Minibinder variants against a DUF4157 domain-containing protein

The target is a DUF4157 domain-containing protein from Cyanophyceae, possibly a single domain of it.

Target sequence: MGFINWLRNQPEENSESSQLSLLEESKPVRSRVDGATVRKDFTRTIQDKGGDSRTQAHATERMTRRLFGCGTDELYEETEGRRGDRTTLPQDAQSAYIVGETAATHRLKATDIDGNKRERHQQIIDTVEDASEQVKGIFPWNW

Starting binder, 66 residues: SPNVSPRAKRFLRRVARALKELFELIRADGDGGDVVMNLLQTVEDFLRPDGFTEDDIAYLRELLAQ

Folding the sequences together gives this model.
């Protein structure tokens, strides 16, 4: 079971109950943490540990697969989002990235990463994947 | 707590363990309680739509305070 299947199985608004849900338009703020700030801190930490933009892309893909059970392309396609724009994803996905990127950031800061560029690249990716695995059980689509 | 089912308790203990590990990393880095509180609120916002009661949320918070 993964995020896309979980999202598709949420109560659908093709019945009378969906019209009643319009009366509950006021949604609570899911997170007070700015997702853009969390993402920026995450990518800066990767850079500080010796990674580059390829490292960031690979680490993000590993995180996405662990958090959601699908790849990044599938995530955006199935949610009708625009690739490269996190704000076009469902709020639950944005919140999951906030948790995952926060976990990965702090795990990276706590991990000695050294060696040449290739070695650091791989260590960063592995650390991000491990942090993502650590927290994926928090999300309902991974229960 | 008599208002939280045994099944919910077992699940919430798993969530609490994952969160405690993360919170220790955040605190070791020197980041303050704002990050921790925001993450906790995010997790609670996932739980409420899935039928967890306010008693379940309170139980999670009790586990995290231990």
């Amino acid at each position: 079971m993964g995020f896309i299947n979980w999202l598709r199985n949420q109560p659908e608004e093709n019945s009378e109950s969906s019209q009643l849900s319009l009366l509950e338009e006021s949604k609570p703020v899911r997170s007070r943490v700015d997702g853009a700030t969390v993402r920026k801190d995450f990518t800066r930490t990767i850079q500080d540990k010796g990674g580059d933009s390829r490292t960031q892309a690979h680490a993000t893909e590993r995180m996405t697969r662990r958090l959601f059970g699908c790849g990044t392309d599938e995530l955006y396609e199935e949610t009708e989002g625009r690739r490269g724009d996190r704000t076009t994803l469902p709020q639950d996905a944005q919140s999951a990235y906030i948790v995952g990127e926060t976990a990965a950031t702090h795990r990276l800061k706590a991990t000695d990463i050294d060696g040449n560029k290739r070695e650091r690249h791989q260590q960063i990716i592995d650390t991000v994947e491990d942090a993502s695995e650590q927290v994926k059980g928090i999300f309902p689509w991974n229960w | 707590s008599p208002n939280v089912s045994p099944r919910a308790k077992r699940f919430l203990r798993r969530v609490a363990r994952a969160l405690k590990e993360l919170f220790e990393l955040i605190r070791a880095d020197g980041d303050g309680g704002d990050v921790v509180m925001n993450l906790l609120q995010t997790v609670e916002d996932f739980l409420r739509p899935d039928g967890f009661t306010e008693d379940d949320i309170a139980y999670l918070r009790e586990l995290l305070a231990q």

The site spans two helical stretches of the target, around Val99 to Lys109 and Gln134 to Ile138, and loops carrying Val33 and Phe139 to Trp143. The binder lays two helices against it. Binding has not been measured; all structures and outcomes here are computed predictions.

Each design is compared with the parent sequence, the best so far. Swaps are always in the binder. Residues numbered above 66 belong to the target, and lower numbers are the binder's unless marked otherwise.

1. Leu19Val/Phe52His changes a helix 1 leucine resting on target Ile138 and a loop phenylalanine on target Trp143. The variant is predicted to bind less strongly than the parent sequence, which stays. No reliable pose emerges, so weaker hydrophobic packing at either position is only a guess.

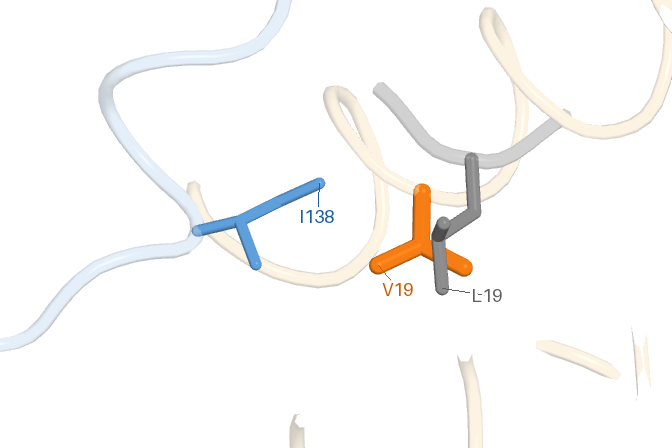
Leu19Val beside target Ile138, with the old side chain gray, the new one orange and the target blue. Each close-up shows one of several predicted models, with close polar atoms joined by dashes; the text counts only contacts that most of the models share.

2. Phe11Leu/Asp50Asn replaces a helix 1 ring lying on Trp143 and a helix 2 aspartate that grazes target Trp6 and Pro140. Honestly, this looks like a large improvement in the prediction, and both swaps are kept. Leu11 still meets Trp143, while Asn50 settles against Pro140 and Trp143. A neutral amide may suit that nonpolar patch better than a carboxylate, though either swap could be responsible.

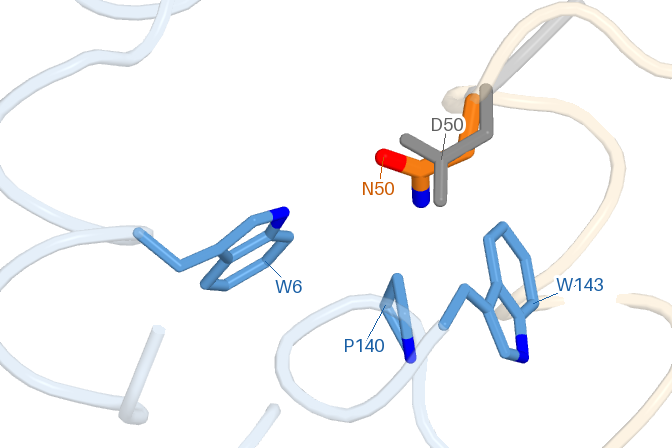
Asp50Asn with target Trp6, Pro140 and Trp143.

3. Ala18Lys/Leu39Tyr alters a helix 1 contact with Ile138 and a helix 2 contact with Val99 and Thr102. The pair badly hurts computed binding and is dropped. Lys18 stays on Ile138, and Tyr39 keeps Val99 but trades Thr102 for Ile138 and Phe139. Val15 and Leu25 lose packing, and Asp45 loses its salt bridge to target Arg32. Added bulk, or charge on a hydrophobic surface, may unseat the helices.

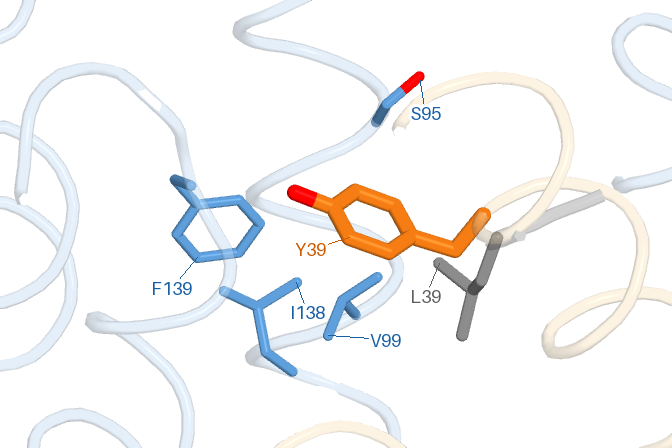
Leu39Tyr with target Val99, Ile138 and Phe139, the old binder overlaid on the new pose.

4. Thr42Tyr enlarges a helix 2 residue that skims target Arg32, Ser95 and Val99. The binder's modelled hold is about unchanged, and threonine stays. Tyr42 lies against target Arg30, Ser95 and Ile98, and Asp31 gains a hydrogen bond to His106. There seems to be room for a ring, but the added contacts bring no clear benefit.

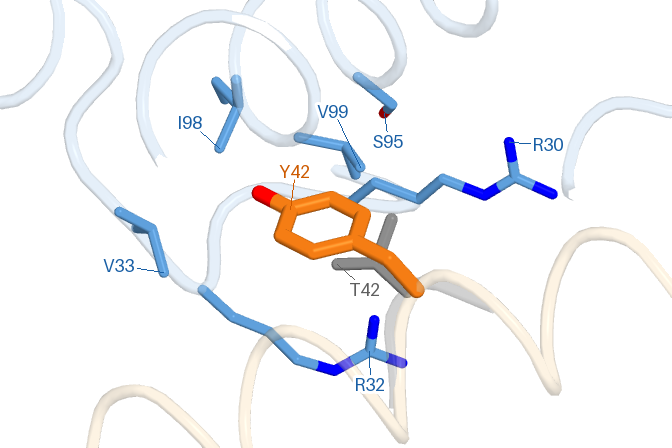
Thr42Tyr among target Arg30, Arg32, Ser95, Ile98 and Val99.

5. Val35Leu/Leu39Ser falls in helix 2, where Val35 just reaches Thr102 and Leu39 covers Val99 and Thr102. The variant is expected to bind far less strongly and is set aside. Leu35 now meets Thr102, but Ser39 hardly reaches Val99. The pose shifts, breaking the salt bridges of Asp29 and Asp45 and parting Asn38 from target Val33. A small polar serine probably leaves Val99 poorly covered, although Leu35 may contribute.

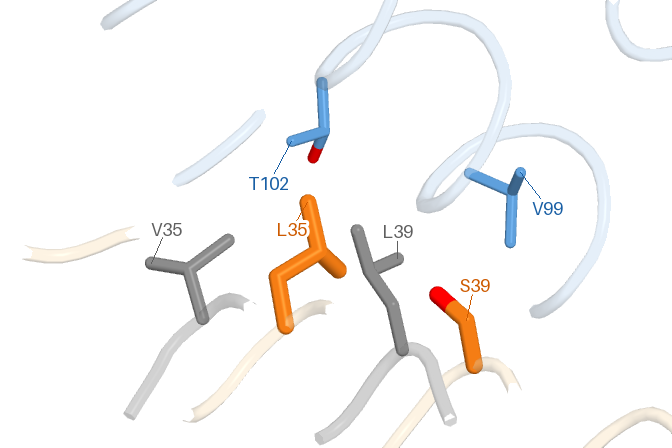
Val35Leu/Leu39Ser opposite target Val99 and Thr102.

6. Pro49Arg replaces a helix 2 proline in faint contact with target Asn14. This looks like an improvement in predicted binding and joins the parent sequence. Arg49 lies along Gln91, forms a salt bridge with Asp92 and hydrogen-bonds to Ser95. Asn50 also bonds to Asp92, Leu25 reaches His106 and Thr42 meets Ile98. The new polar network plausibly outweighs the salt bridges lost from Asp29 to Lys109 and from Asp45 to target Arg32.

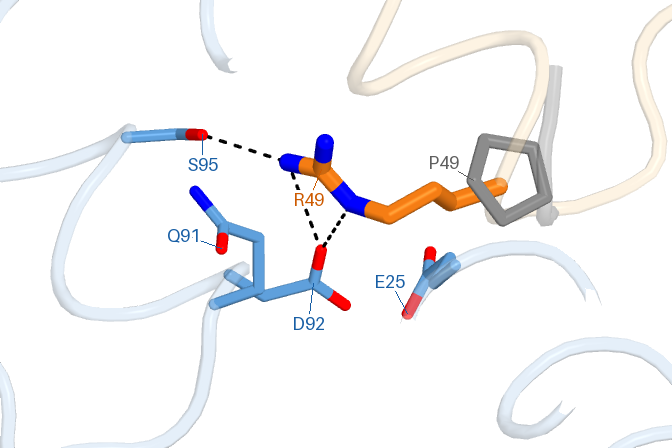
Pro49Arg with target Gln91, Asp92 and Ser95, the old binder overlaid on the new pose.

7. Asp29Ser/Phe46Leu changes a helix 1 aspartate that hydrogen-bonds to His106 and touches Lys109, and a helix 2 ring against Asp92, Phe139, Pro140 and Trp141. The pair helps computed binding and is carried forward. Ser29 retains Lys109, and Leu46 retains Phe139 and Pro140. Asp31 now bonds to His106, and Leu47 reaches Trp143. One or both smaller side chains may let their neighbours seat more closely.

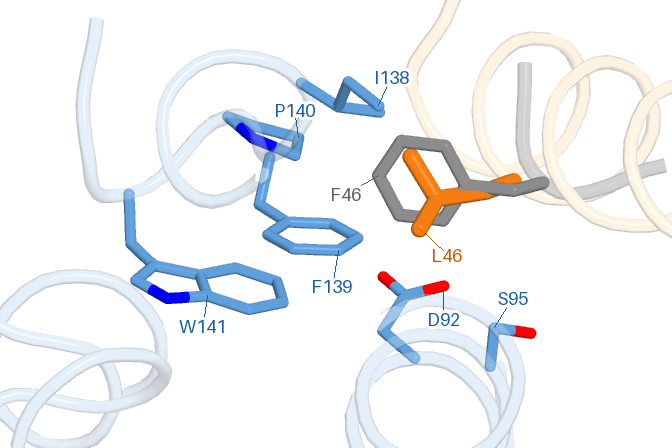
Phe46Leu with target Asp92, Phe139, Pro140 and Trp141.

8. Leu11Ile/Asp31Gly affects the helix 1 contact with Trp143 and a loop aspartate that hydrogen-bonds to His106 and pairs with Lys109. The predicted hold is stronger, so both swaps are kept. Ile11 remains on Trp143, now joined by Leu46. Gly31 only brushes His106, while Ser29 leaves Lys109 and takes over the histidine hydrogen bond. A more flexible loop or a better fit at Trp143 might offset the lost salt bridge.

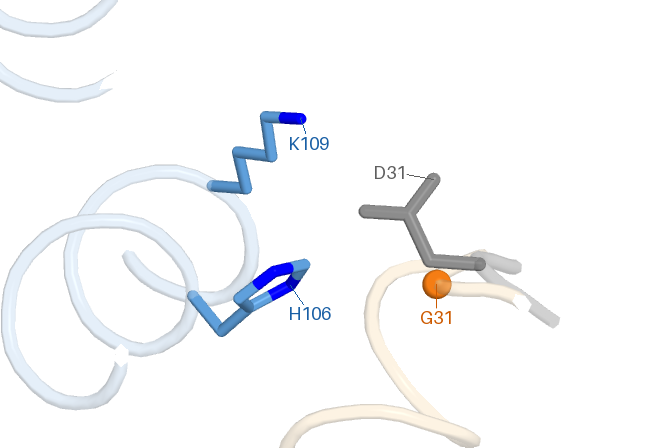
Asp31Gly near target His106 and Lys109.

9. Ala18Leu/Asp45Ala swaps the helix 1 alanine on Ile138 and a helix 2 aspartate that now has no stable partner. The variant is predicted to bind about as strongly as the parent sequence, which stays. Leu18 covers Gly137 and Ile138, and Ala45 grazes target Arg30. Val15 loses Ile138, so packing may simply be redistributed.

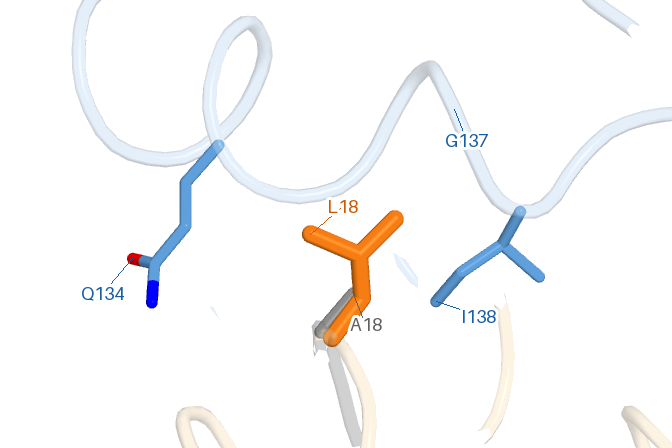
Ala18Leu with target Gln134, Gly137 and Ile138.

10. Ile26Asn makes a helix 1 residue lying against His106 polar. Honestly, the prediction looks like a wash, and isoleucine stays. Asn26 scarcely touches the histidine, suggesting that this packing contributes little.

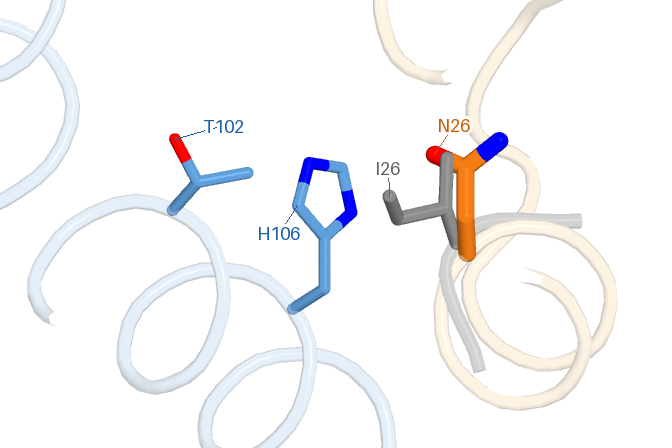
Ile26Asn near target Thr102 and His106.

11. Val15Ile adds a carbon to a helix 1 residue on Ile138. It neither clearly helps nor hurts computed binding and is not kept. Ile15 reaches both Ile138 and Trp143, but the tryptophan may already be covered well enough.

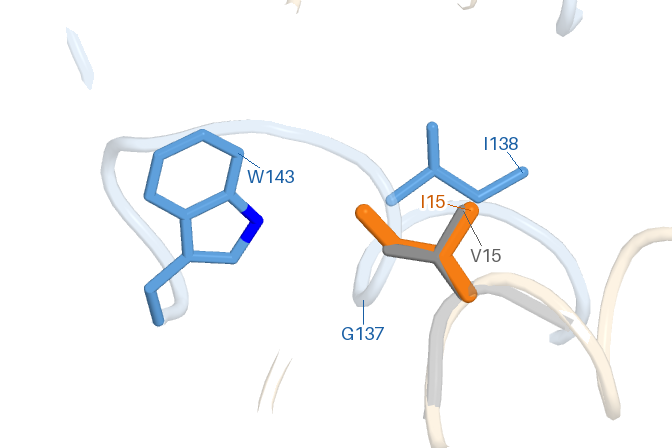
Val15Ile with target Gly137, Ile138 and Trp143.

12. Ala18Ile puts a branched side chain where helix 1 meets Ile138. The modelled hold is essentially unchanged, and alanine stays. Ile18 and Arg14 pick up Gly137 and Leu22 gains Val135, while Leu19 leaves Ile138 and Leu39 leaves Thr102. Gains and losses appear to cancel.

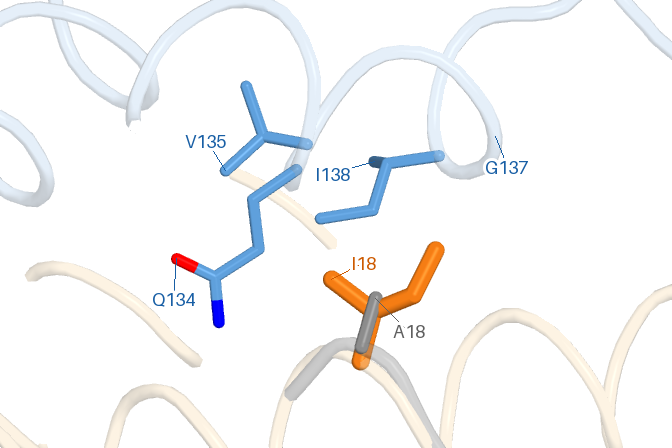
Ala18Ile with target Gln134, Val135, Gly137 and Ile138.

13. Glu21Ile/Leu22Ala changes helix 1 neighbours, the first hydrogen-bonded to Gln134 and the second resting on Ala103. Expected binding roughly matches that of the parent sequence, which is retained. Ile21 leans on Gln134, and Ala22 just reaches Val135. Ala18 gains Val135 and Ser29 gains Lys109, while Leu46 loses Phe139. Small adjustments may compensate for the missing contacts.

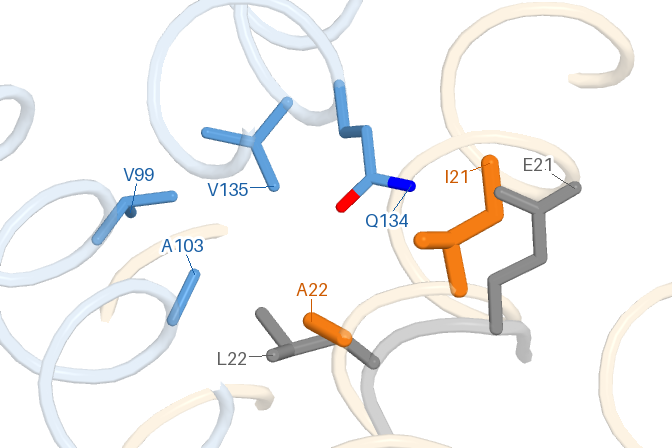
Glu21Ile/Leu22Ala with target Val99, Ala103, Gln134 and Val135.

14. Ile26Tyr brings an aromatic ring to the helix 1 contact with His106. In the prediction this looks like a step backward, and it is dropped. Tyr26 still meets His106 and Ser29 gains Lys109, but Thr42 loses Ile98. Since asparagine is tolerated here, excess bulk is a likelier cause than the loss of isoleucine.

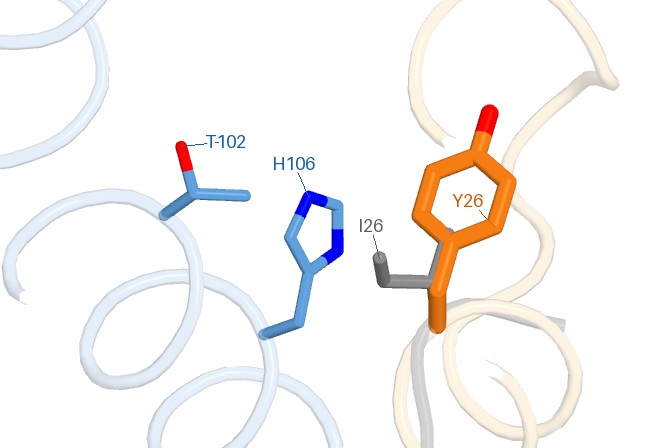
Ile26Tyr near target Thr102 and His106.

15. Ser29Asn/Gln41Glu alters two hydrogen-bonding residues, one linking helix 1 to His106 and one linking helix 2 to the backbone of target Ser31. Computed binding is neither helped nor hurt appreciably, so neither swap is kept. Asn29 bonds to the His106 backbone, and Glu41 only skims target Ser31. The Gln41 bond appears dispensable in this pairing.

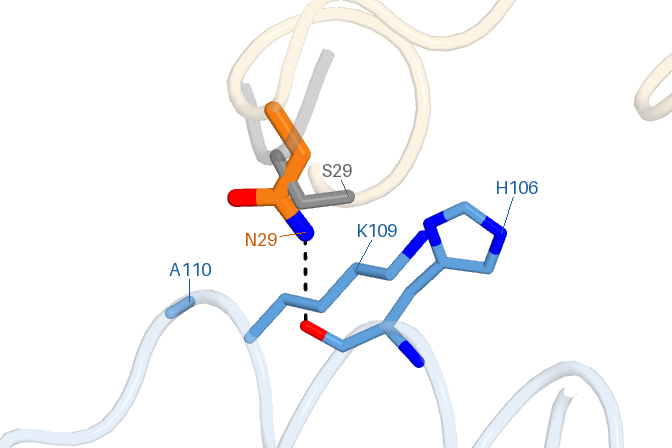
Ser29Asn with target His106, Lys109 and Ala110.

16. Arg14Asn/Glu21Thr shortens helix 1 residues that hydrogen-bond to the Asn142 backbone and to Gln134, respectively. The predicted hold is about the same, and the parent sequence stands. Neither new residue keeps a lasting contact, Leu39 loses Thr102 and Leu46 loses Phe139. Both hydrogen bonds may add little because water can substitute for them.

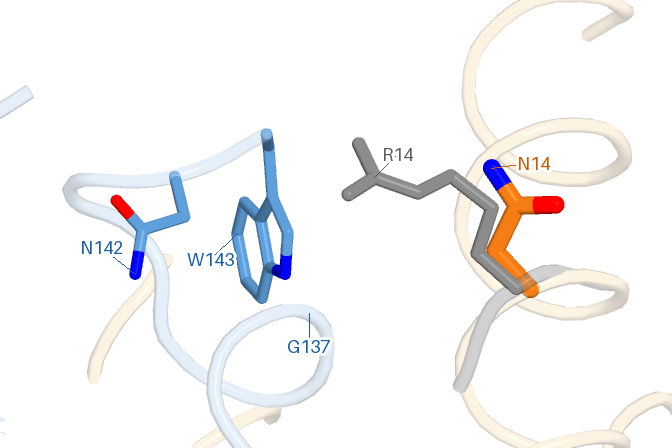
Arg14Asn with target Gly137, Asn142 and Trp143.

17. Leu22Lys/Ser29Thr changes the helix 1 residues on Ala103 and His106. The variant is predicted to bind about as strongly as the parent sequence and is not adopted. Lys22 touches Ala103 and Val135 and hydrogen-bonds to Gln134. Thr29 keeps the His106 bond and meets Lys109 and Ala110. Lysine's carbon chain probably stands in for leucine, with any gain offset as Leu19 leaves Ile138 and Leu39 leaves Thr102.

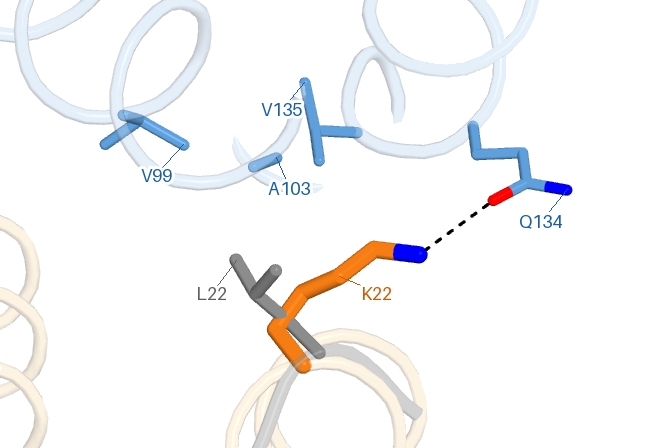
Leu22Lys with target Val99, Ala103, Gln134 and Val135.

Design 8 is the best overall and is predicted to bind far better than the start, with a confidently modelled interface. It carries Phe11Ile/Asp29Ser/Asp31Gly/Phe46Leu/Pro49Arg/Asp50Asn.

Final sequence: SPNVSPRAKRILRRVARALKELFELIRASGGGGDVVMNLLQTVEDLLRRNGFTEDDIAYLRELLAQ

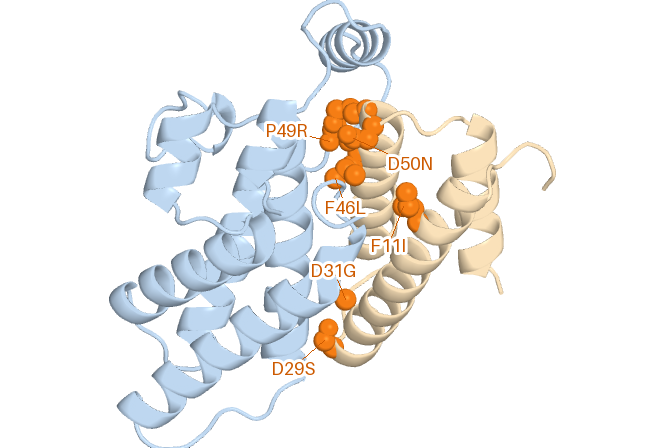
The final complex, target pale blue and binder pale orange, with side chains that differ from the start as orange spheres.

The predictions favor a hydrophobic core of mostly aliphatic side chains. Binder Ile11, Leu46, Leu47 and Phe52 gather around target Trp143; Val15, Ala18, Leu19 and Val43 cover Ile138; and Leu39 sits on Val99 and Thr102. Beside this core they favor arginine at 49 and a neutral amide at 50, both engaging target Asp92. Near His106, they favor a small hydrogen-bonding residue at 29 and glycine at 31. Only Arg49 is credited individually, since the other gains come in pairs.

Extra contacts from positions 15, 18 and 42 bring no clear predicted gain, and positions 14, 21, 22 and 41 tolerate the swaps tried. The predictions disfavor tyrosine at 26 and the Leu19Val/Phe52His pair. Above all, they favor leaving a medium-sized hydrophobic residue at 39: the designs with tyrosine or serine there both fare far worse, although each carries a second swap.